User: The target is a DNA alkylation repair protein from an Actinomycetes bacterium.

Target sequence: MAHKSWWDTVDSLGTTAVSPLTLKFQSVALMRKWNKSSNMWLVRASIQHQRGRKSETDIPLLIEFMSRHSSESEFFIAKAIGWALRDLSRINNLEVKKFLKTHPELDKVAVREALKLGYK

Starting minibinder: SSERRSDKAAIIEIARDLLELAVKKAKSEGDESFVERLERVLKRFFRRVFGPDAFDEFMRDFRRRRQ

Predicted complex (target, then binder):
Amino acid sequence: MAHKSWWDTVDSLGTTAVSPLTLKFQSVALMRKWNKSSNMWLVRASIQHQRGRKSETDIPLLIEFMSRHSSESEFFIAKAIGWALRDLSRINNLEVKKFLKTHPELDKVAVREALKLGYK
Amino acid sequence: SSERRSDKAAIIEIARDLLELAVKKAKSEGDESFVERLERVLKRFFRRVFGPDAFDEFMRDFRRRRQ
Repeated sequence: MAHKSWWDTVDSLGTTAVSPLTLKFQSVALMRKWNKSSNMWLVRASIQHQRGRKSETDIPLLIEFMSRHSSESEFFIAKAIGWALRDLSRINNLEVKKFLKTHPELDKVAVREALKLGYK
Repeated sequence: SSERRSDKAAIIEIARDLLELAVKKAKSEGDESFVERLERVLKRFFRRVFGPDAFDEFMRDFRRRRQ
């Protein structure tokens, strides 16, 4: 119960504050700090902080952040990775295919979400 | 429970880190308007999540730490 409403809360803060601020100011060190955190909501926020940037996405950074957590089975992390891969498929689908091939350990939730747009 | 404490701690850490970044960058660029906008967003967020006085308490602690 609390986790369902809480992910909406974290994502809303990400959309309204984290993404615009980190786009405006150099923040790679801070996002990497969150990505290395033991707190799943900080990890999720870091993976998602570039959502909406389309062609301005720092793809190597996104790959680093997803790769660090590719073996995790936590549902909210797997969902964050899946949504990030789905967004990436609209930018560069070859990078998504490469990521999936090189990370066979990736949770099925993430893979399923990543492939929702696969035949477009 | 411990999950709820961890969840709330994440919001506080995010807010602190973002404000520190915003204040630092406002100093270097001479533009405080983004800090004010961020405070307004965070105040609304803290009220919803932690209650009506939570952001004022957070800001008192945030300012104290910056001395």

Model: All structures and binding outcomes here are computed predictions rather than measurements.

User: What happens with Ala22Ser and Phe45Asn in the binder?

Model: Ala22, on helix 1, rests against target Leu21, while Phe45, on helix 2, covers target Thr9, Ser12 and Leu13. Predicted binding is about the same, so the starting design remains the running best. Ser22 only grazes target Leu21, and Asn45 keeps target Thr9 and Leu13, suggesting that the aromatic ring is dispensable.

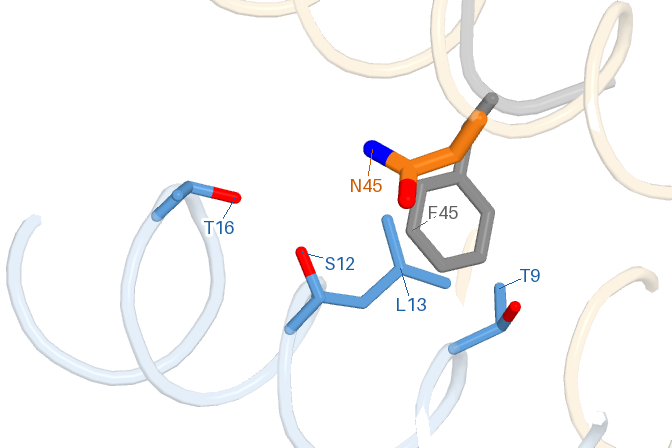
Phe45Asn, with the old side chain in gray, the new in orange, and target Thr9, Ser12, Leu13 and Thr16 in blue. The close-ups each come from a single predicted structure, whose polar contacts are dashed; the text goes by what most predictions agree on, which may be fewer bonds.

User: How about Lys8Asp, Ile14Met and Leu21Met?

Model: Along helix 1, Lys8 touches target Trp6, Ile14 meets target Leu13, Trp34 and Leu42, and binder Leu21 faces the target's own Leu21. The mutant is predicted to be harmless, but is not kept. Asp8 scarcely reaches target Trp6, Met14 keeps the same partners, and Met21 adds target Phe25, Ser27 and Leu30. Flexible, nonpolar methionine seems an adequate replacement for these branched side chains.

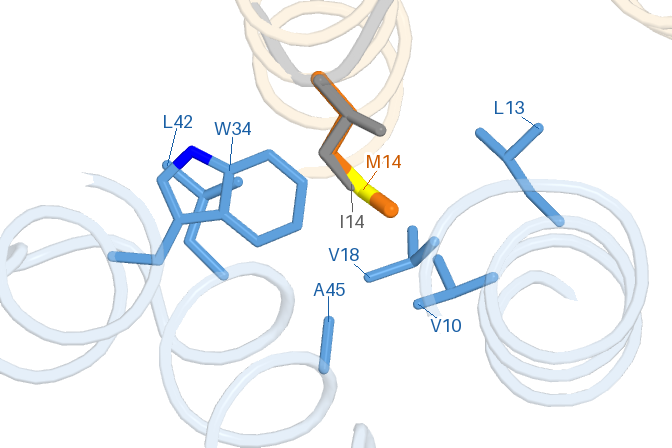
Ile14Met among target Leu13, Trp34, Leu42 and their neighbors.

User: What do Phe34Trp and Phe45Ala do?

Model: On helix 2, Phe34 lies against target Leu21 and Lys24, and Phe45 against target Thr9, Ser12 and Leu13. Predicted binding is stronger, and this mutant becomes the running best. The new tryptophan also reaches target Pro20 and Phe25, while Ala45 retains only target Leu13. The larger ring plausibly buries more nonpolar surface, though neither substitution can be credited separately.

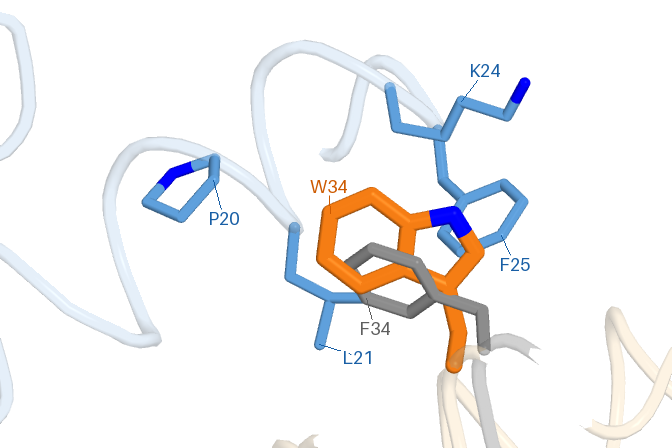
Phe34Trp beside target Pro20, Leu21, Lys24 and Phe25.

User: And Glu3Ala?

Model: Glu3, early in helix 1, leans on target Trp6 and hydrogen-bonds to it. The calculation is indifferent to the substitution, so glutamate stays. Alanine makes no lasting contact. The lost hydrogen bond may be worth little, as is common where water competes for the same groups.

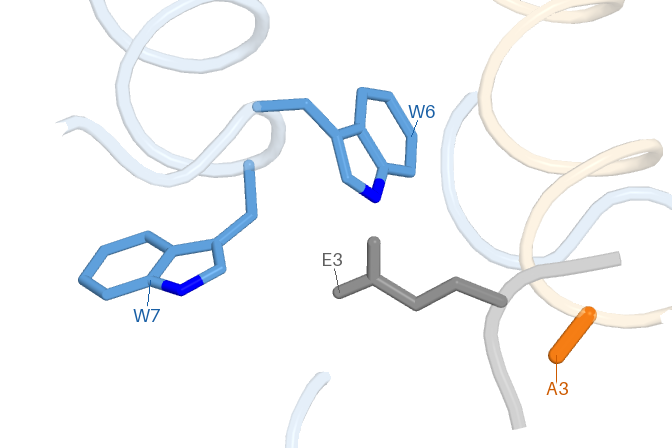
Glu3Ala near target Trp6 and Trp7.

User: What about Arg4His?

Model: Arg4, on helix 1, has no consistent partner on the target. The substitution is predicted to be helpful and joins the running best. Histidine has no consistent partner in this mutant either, but binder Ser6 regains a hydrogen bond to target Asn39. The start of the helix may sit better, although the contacts offer no direct explanation.

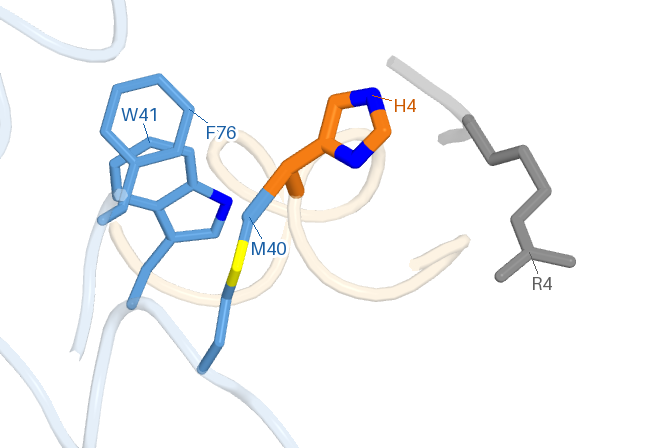
Arg4His, with the old binder overlaid on the new pose, alongside target Met40, Trp41 and Phe76.

User: How does Ser1Met fare?

Model: Ser1 lies in the loop at the binder's amino terminus, clear of the target. Predicted binding is weaker, so serine stays. Methionine does not engage the target either, and the contacts leave the loss unexplained.

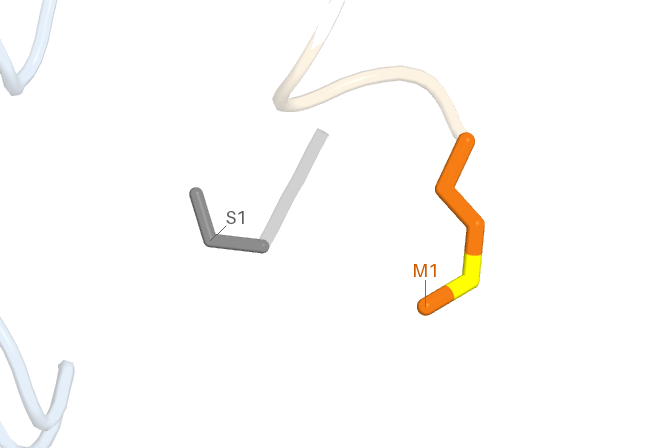
Ser1Met, with the old binder overlaid on the new pose and no target residue near enough to draw.

User: What comes of Asp17Glu with Lys25Ile?

Model: Asp17, midway along helix 1, forms a salt bridge with target Lys33, hydrogen-bonds to target Trp34, and nestles against that ring and target Leu30. Lys25 touches target Phe25. The pair is predicted to destabilize the complex greatly and is dropped. Glu17 keeps the polar bonds but loses packing against target Trp34, while Ile25 still meets target Phe25. Binder Glu13 loses its salt bridge to target Lys33, and binder Leu21 and Ala22 leave target Leu21. The longer acid may nudge the helix away, but either substitution could contribute.

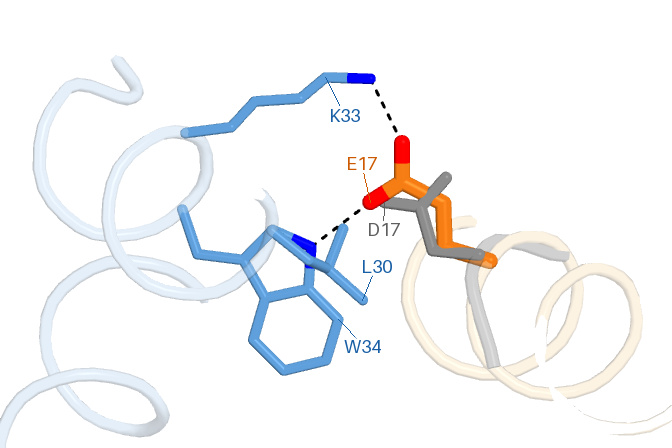
Asp17Glu with target Leu30, Lys33 and Trp34.

User: What does Lys8Arg do?

Model: In the running best, Lys8 on helix 1 no longer touches the target reliably. Predicted binding is essentially unchanged, and lysine remains. Arg8 reaches target Trp6, as does binder Arg48, and binder Asp7 hydrogen-bonds to that tryptophan's backbone. These additions appear to count for little.

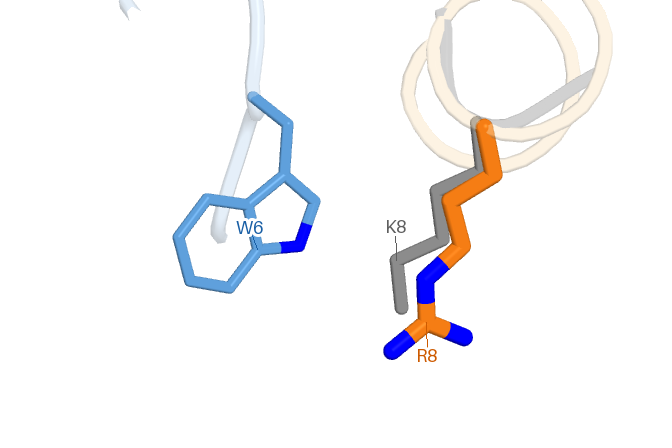
Lys8Arg next to target Trp6.

User: And Ile14Val?

Model: Ile14, on helix 1, now sits against target Trp34 and Leu42. Valine is disfavored by the calculation and is not adopted. It keeps target Trp34 but loses Leu42, and contacts gained elsewhere do not compensate. Since methionine was tolerated in an earlier combination, this position probably needs a nonpolar side chain long enough to span the patch.

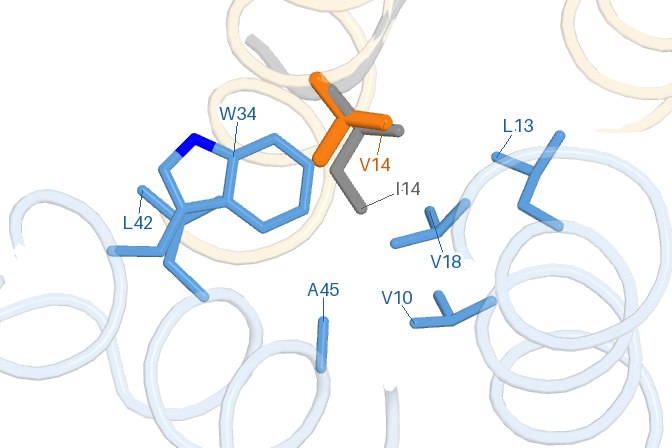
Ile14Val among target Leu13, Trp34, Leu42 and their neighbors.

User: How about Glu13Lys with Leu21His?

Model: On helix 1, Glu13 pairs with the charge of target Lys33 and touches target Leu42, while binder Leu21 contacts target Leu21 and Phe25. The mutant is predicted to be harmful, so the running best stands. Lys13 puts a positive charge near target Lys33, which also loses its salt bridge to binder Asp17. His21 trades the old partners for target Leu30 and a hydrogen bond to target Ser27. Repulsion and poorer nonpolar packing are both plausible causes.

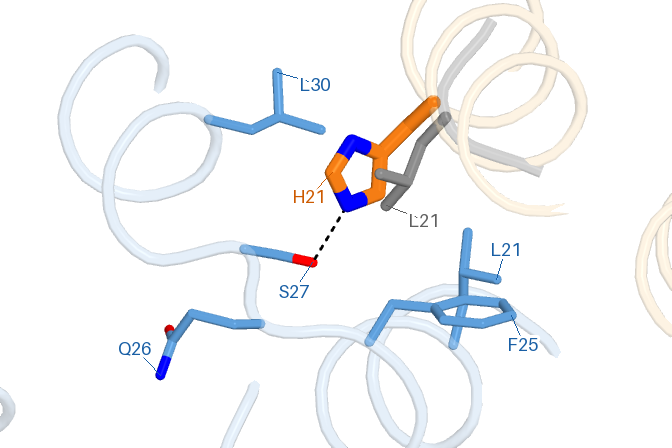
Leu21His with target Leu21, Phe25, Ser27 and Leu30.

User: What happens with Glu3Arg?

Model: Glu3 now only brushes target Met40 and Trp41. The substitution is predicted to be neutral and is left behind. Arginine settles against both residues and target Phe76. With alanine also tolerated, this position at the start of helix 1 seems insensitive to size and charge.

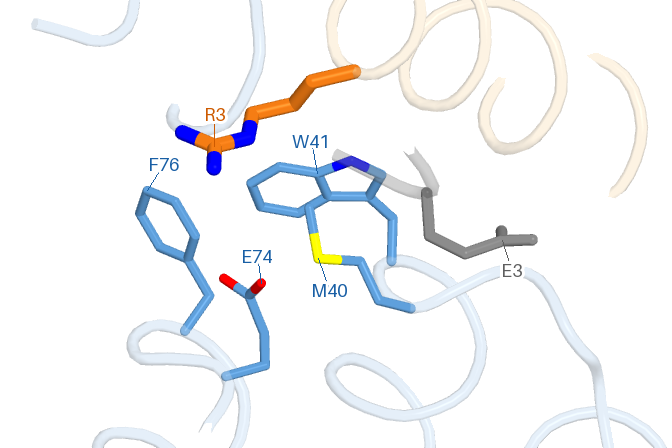
Glu3Arg, with the old binder overlaid on the new pose, near target Met40, Trp41, Glu74 and Phe76.

User: What about Ser6His, Asp7Tyr and Asp17Tyr?

Model: All lie on helix 1. Ser6 hydrogen-bonds to target Asn39, Asp7 touches target Trp6 and Trp41, and Asp17 engages target Leu30, Lys33 and Trp34. Predicted binding is far weaker, and none is kept. His6 retains only the backbone hydrogen bond. Tyr7 adds target Val10 and a hydrogen bond to target Thr9, while binder Ile11 loses those residues and target Leu13. Tyr17 gives up both the salt bridge and the hydrogen bond. Lost polar pairing and crowding by the rings may share the blame.

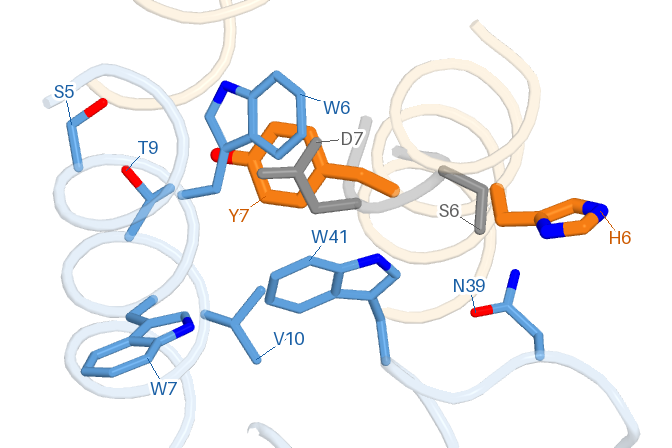
Asp7Tyr and Ser6His near target Trp6, Thr9, Val10, Asn39 and Trp41.

User: What does Lys25Ile do alone?

Model: Lys25, late in helix 1, lies against target Phe25. The substitution is predicted to destabilize the complex, so the running best is unchanged. Isoleucine keeps that contact, but binder Ala22 parts from target Leu21, as it did when Asp17Glu was also present. The branched side chain may fit less easily among these neighbors than flexible lysine.

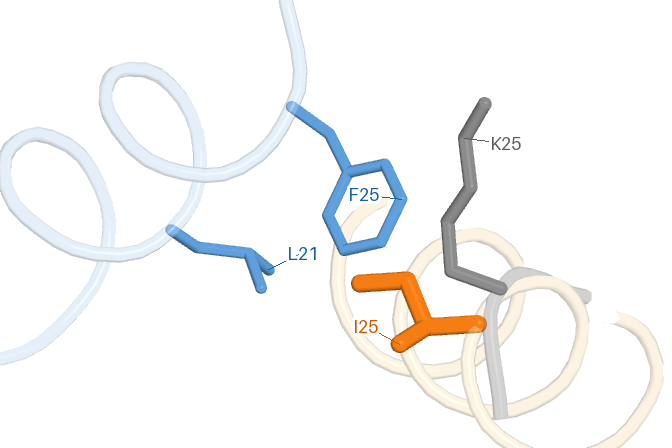
Lys25Ile beside target Leu21 and Phe25.

User: And Leu18Arg?

Model: Leu18, on helix 1, is surrounded by target Ala17, Val18, Leu21 and Trp34. Arginine is strongly disfavored by the calculation and is discarded. The binder shifts, with Arg18 instead touching target Thr22 and hydrogen-bonding to the backbone of target Gly14. Binder Glu13 loses its salt bridge, though binder Glu29 gains one with target Lys24. The nonpolar pocket probably cannot accommodate a long, charged side chain.

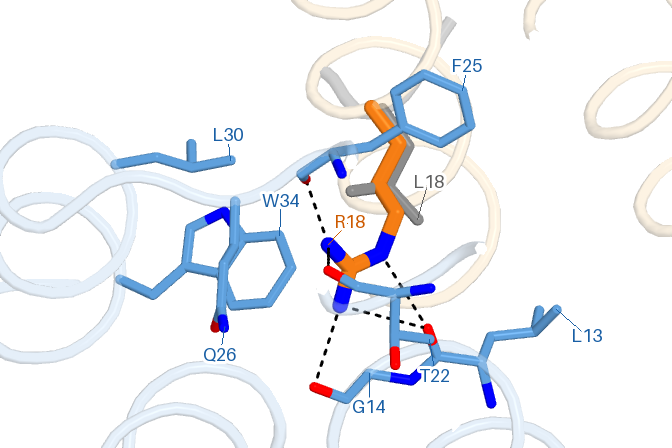
Leu18Arg with target Gly14, Thr22, Trp34 and nearby residues.

User: How do Asp7Ile, Leu21Ile and Lys25Ile fare together?

Model: On helix 1, Asp7 touches target Trp6 and Trp41, binder Leu21 meets target Leu21 and Phe25, and Lys25 shares that phenylalanine. The combination is predicted to stabilize the complex and becomes the running best. Ile7 adds target Trp7, Ile21 keeps the same partners, and Ile25 adds target Lys24. Binder Glu3 also hydrogen-bonds to the backbone of target Met1 and Ala2. Replacing a charge with a hydrocarbon among tryptophans is a plausible benefit, but no mutant isolates it. Lys25Ile, disfavored alone, may be outweighed here or may suit its new neighbors.

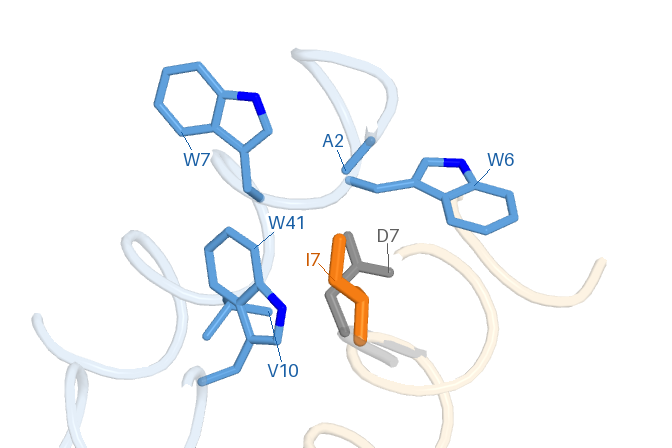
Asp7Ile among target Ala2, Trp6, Trp7, Val10 and Trp41.

User: What about Glu20Lys, Lys24Ala and Leu38Thr?

Model: On helix 1, Glu20 has no regular target partner and Lys24 touches target Phe25. Leu38, on helix 2, skims target Ala17 and Leu21. Predicted binding hardly moves, so the mutant is set aside. Lys20 stays free, Ala24 still meets target Phe25, and Thr38 grazes target Leu21. Binder Asp17 loses its salt bridge and helix 2 loses contacts with target Thr16 and Pro20, suggesting that these are not indispensable.

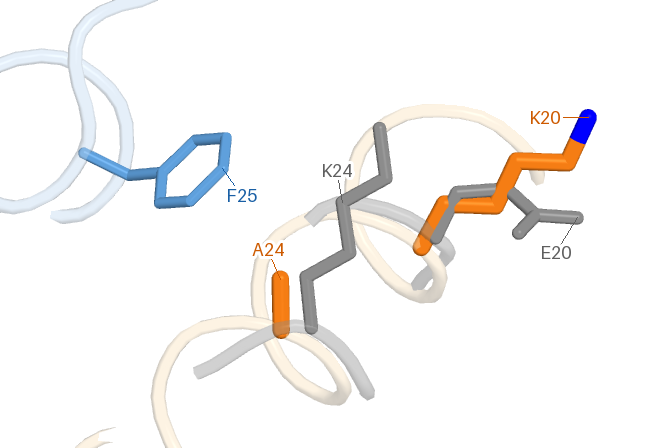
Lys24Ala and Glu20Lys with target Phe25.

User: And Lys24Ala with Glu32Arg and Arg66Tyr?

Model: Binder Lys24 touches target Phe25, whereas Glu32 on helix 2 and Arg66 on helix 3 are off the interface. The mutant is predicted to be harmless but no better, and is not kept. None of the new side chains holds a target contact, and binder Glu3 loses its hydrogen bonds to the target's backbone. These peripheral interactions seem to matter little.

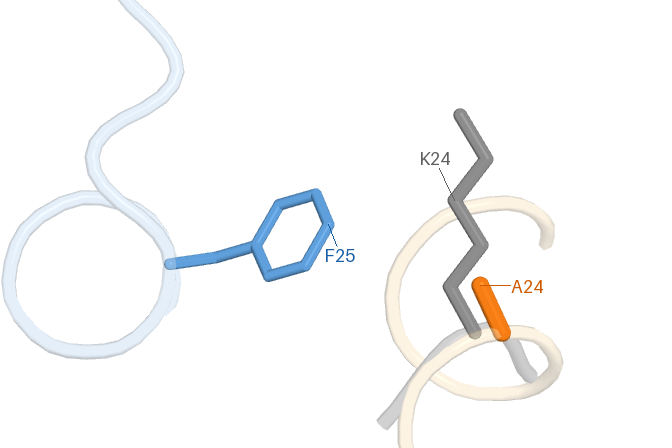
Lys24Ala shown with target Phe25.

User: Which design is best overall?

Model: It carries Arg4His, Asp7Ile, Leu21Ile, Lys25Ile, Phe34Trp and Phe45Ala. Its predicted binding is far stronger than that of the starting design, and its interface is modelled with confidence.

Final sequence: SSEHRSIKAAIIEIARDLLEIAVKIAKSEGDESWVERLERVLKRAFRRVFGPDAFDEFMRDFRRRRQ

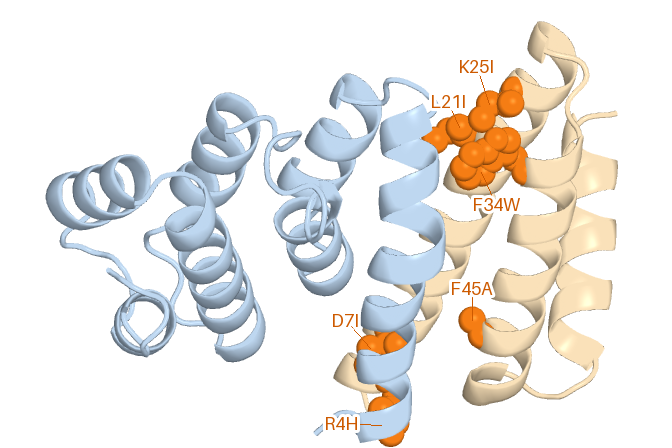
The whole final complex, with the target in pale blue, the binder in pale orange, and side chains that differ from the start as orange spheres.

User: What does this target want from a binder?

Model: The predictions favor a largely nonpolar face along helix 1. At its center, binder Leu18 sits among target Ala17, Val18 and Leu21, and position 14 needs the reach of isoleucine or methionine to meet target Trp34 and Leu42. Isoleucines at 7, 21 and 25 are favored as a set, the first among the target's tryptophans and the others around target Phe25. On helix 2, tryptophan at 34, over target Pro20, Leu21 and Lys24, is favored together with alanine at 45.

Beside that face, the predictions favor keeping binder Glu13 and Asp17 near target Lys33, with Asp17 also hydrogen-bonded to target Trp34, and binder Ser6 paired with target Asn39. That evidence comes from combined substitutions, and the Asp17 salt bridge can be lost without a clear predicted cost. Binder positions 3, 8 and 24 appear permissive, while histidine is preferred to arginine at 4, and serine to methionine at 1, for unclear reasons.

The calculation disfavors arginine at 18, a shortened side chain at 14, and Lys25Ile by itself, as well as combinations that put lysine at 13 with histidine at 21, or a larger residue at 17. Extra contacts at the edge of the interface do not reliably strengthen predicted binding.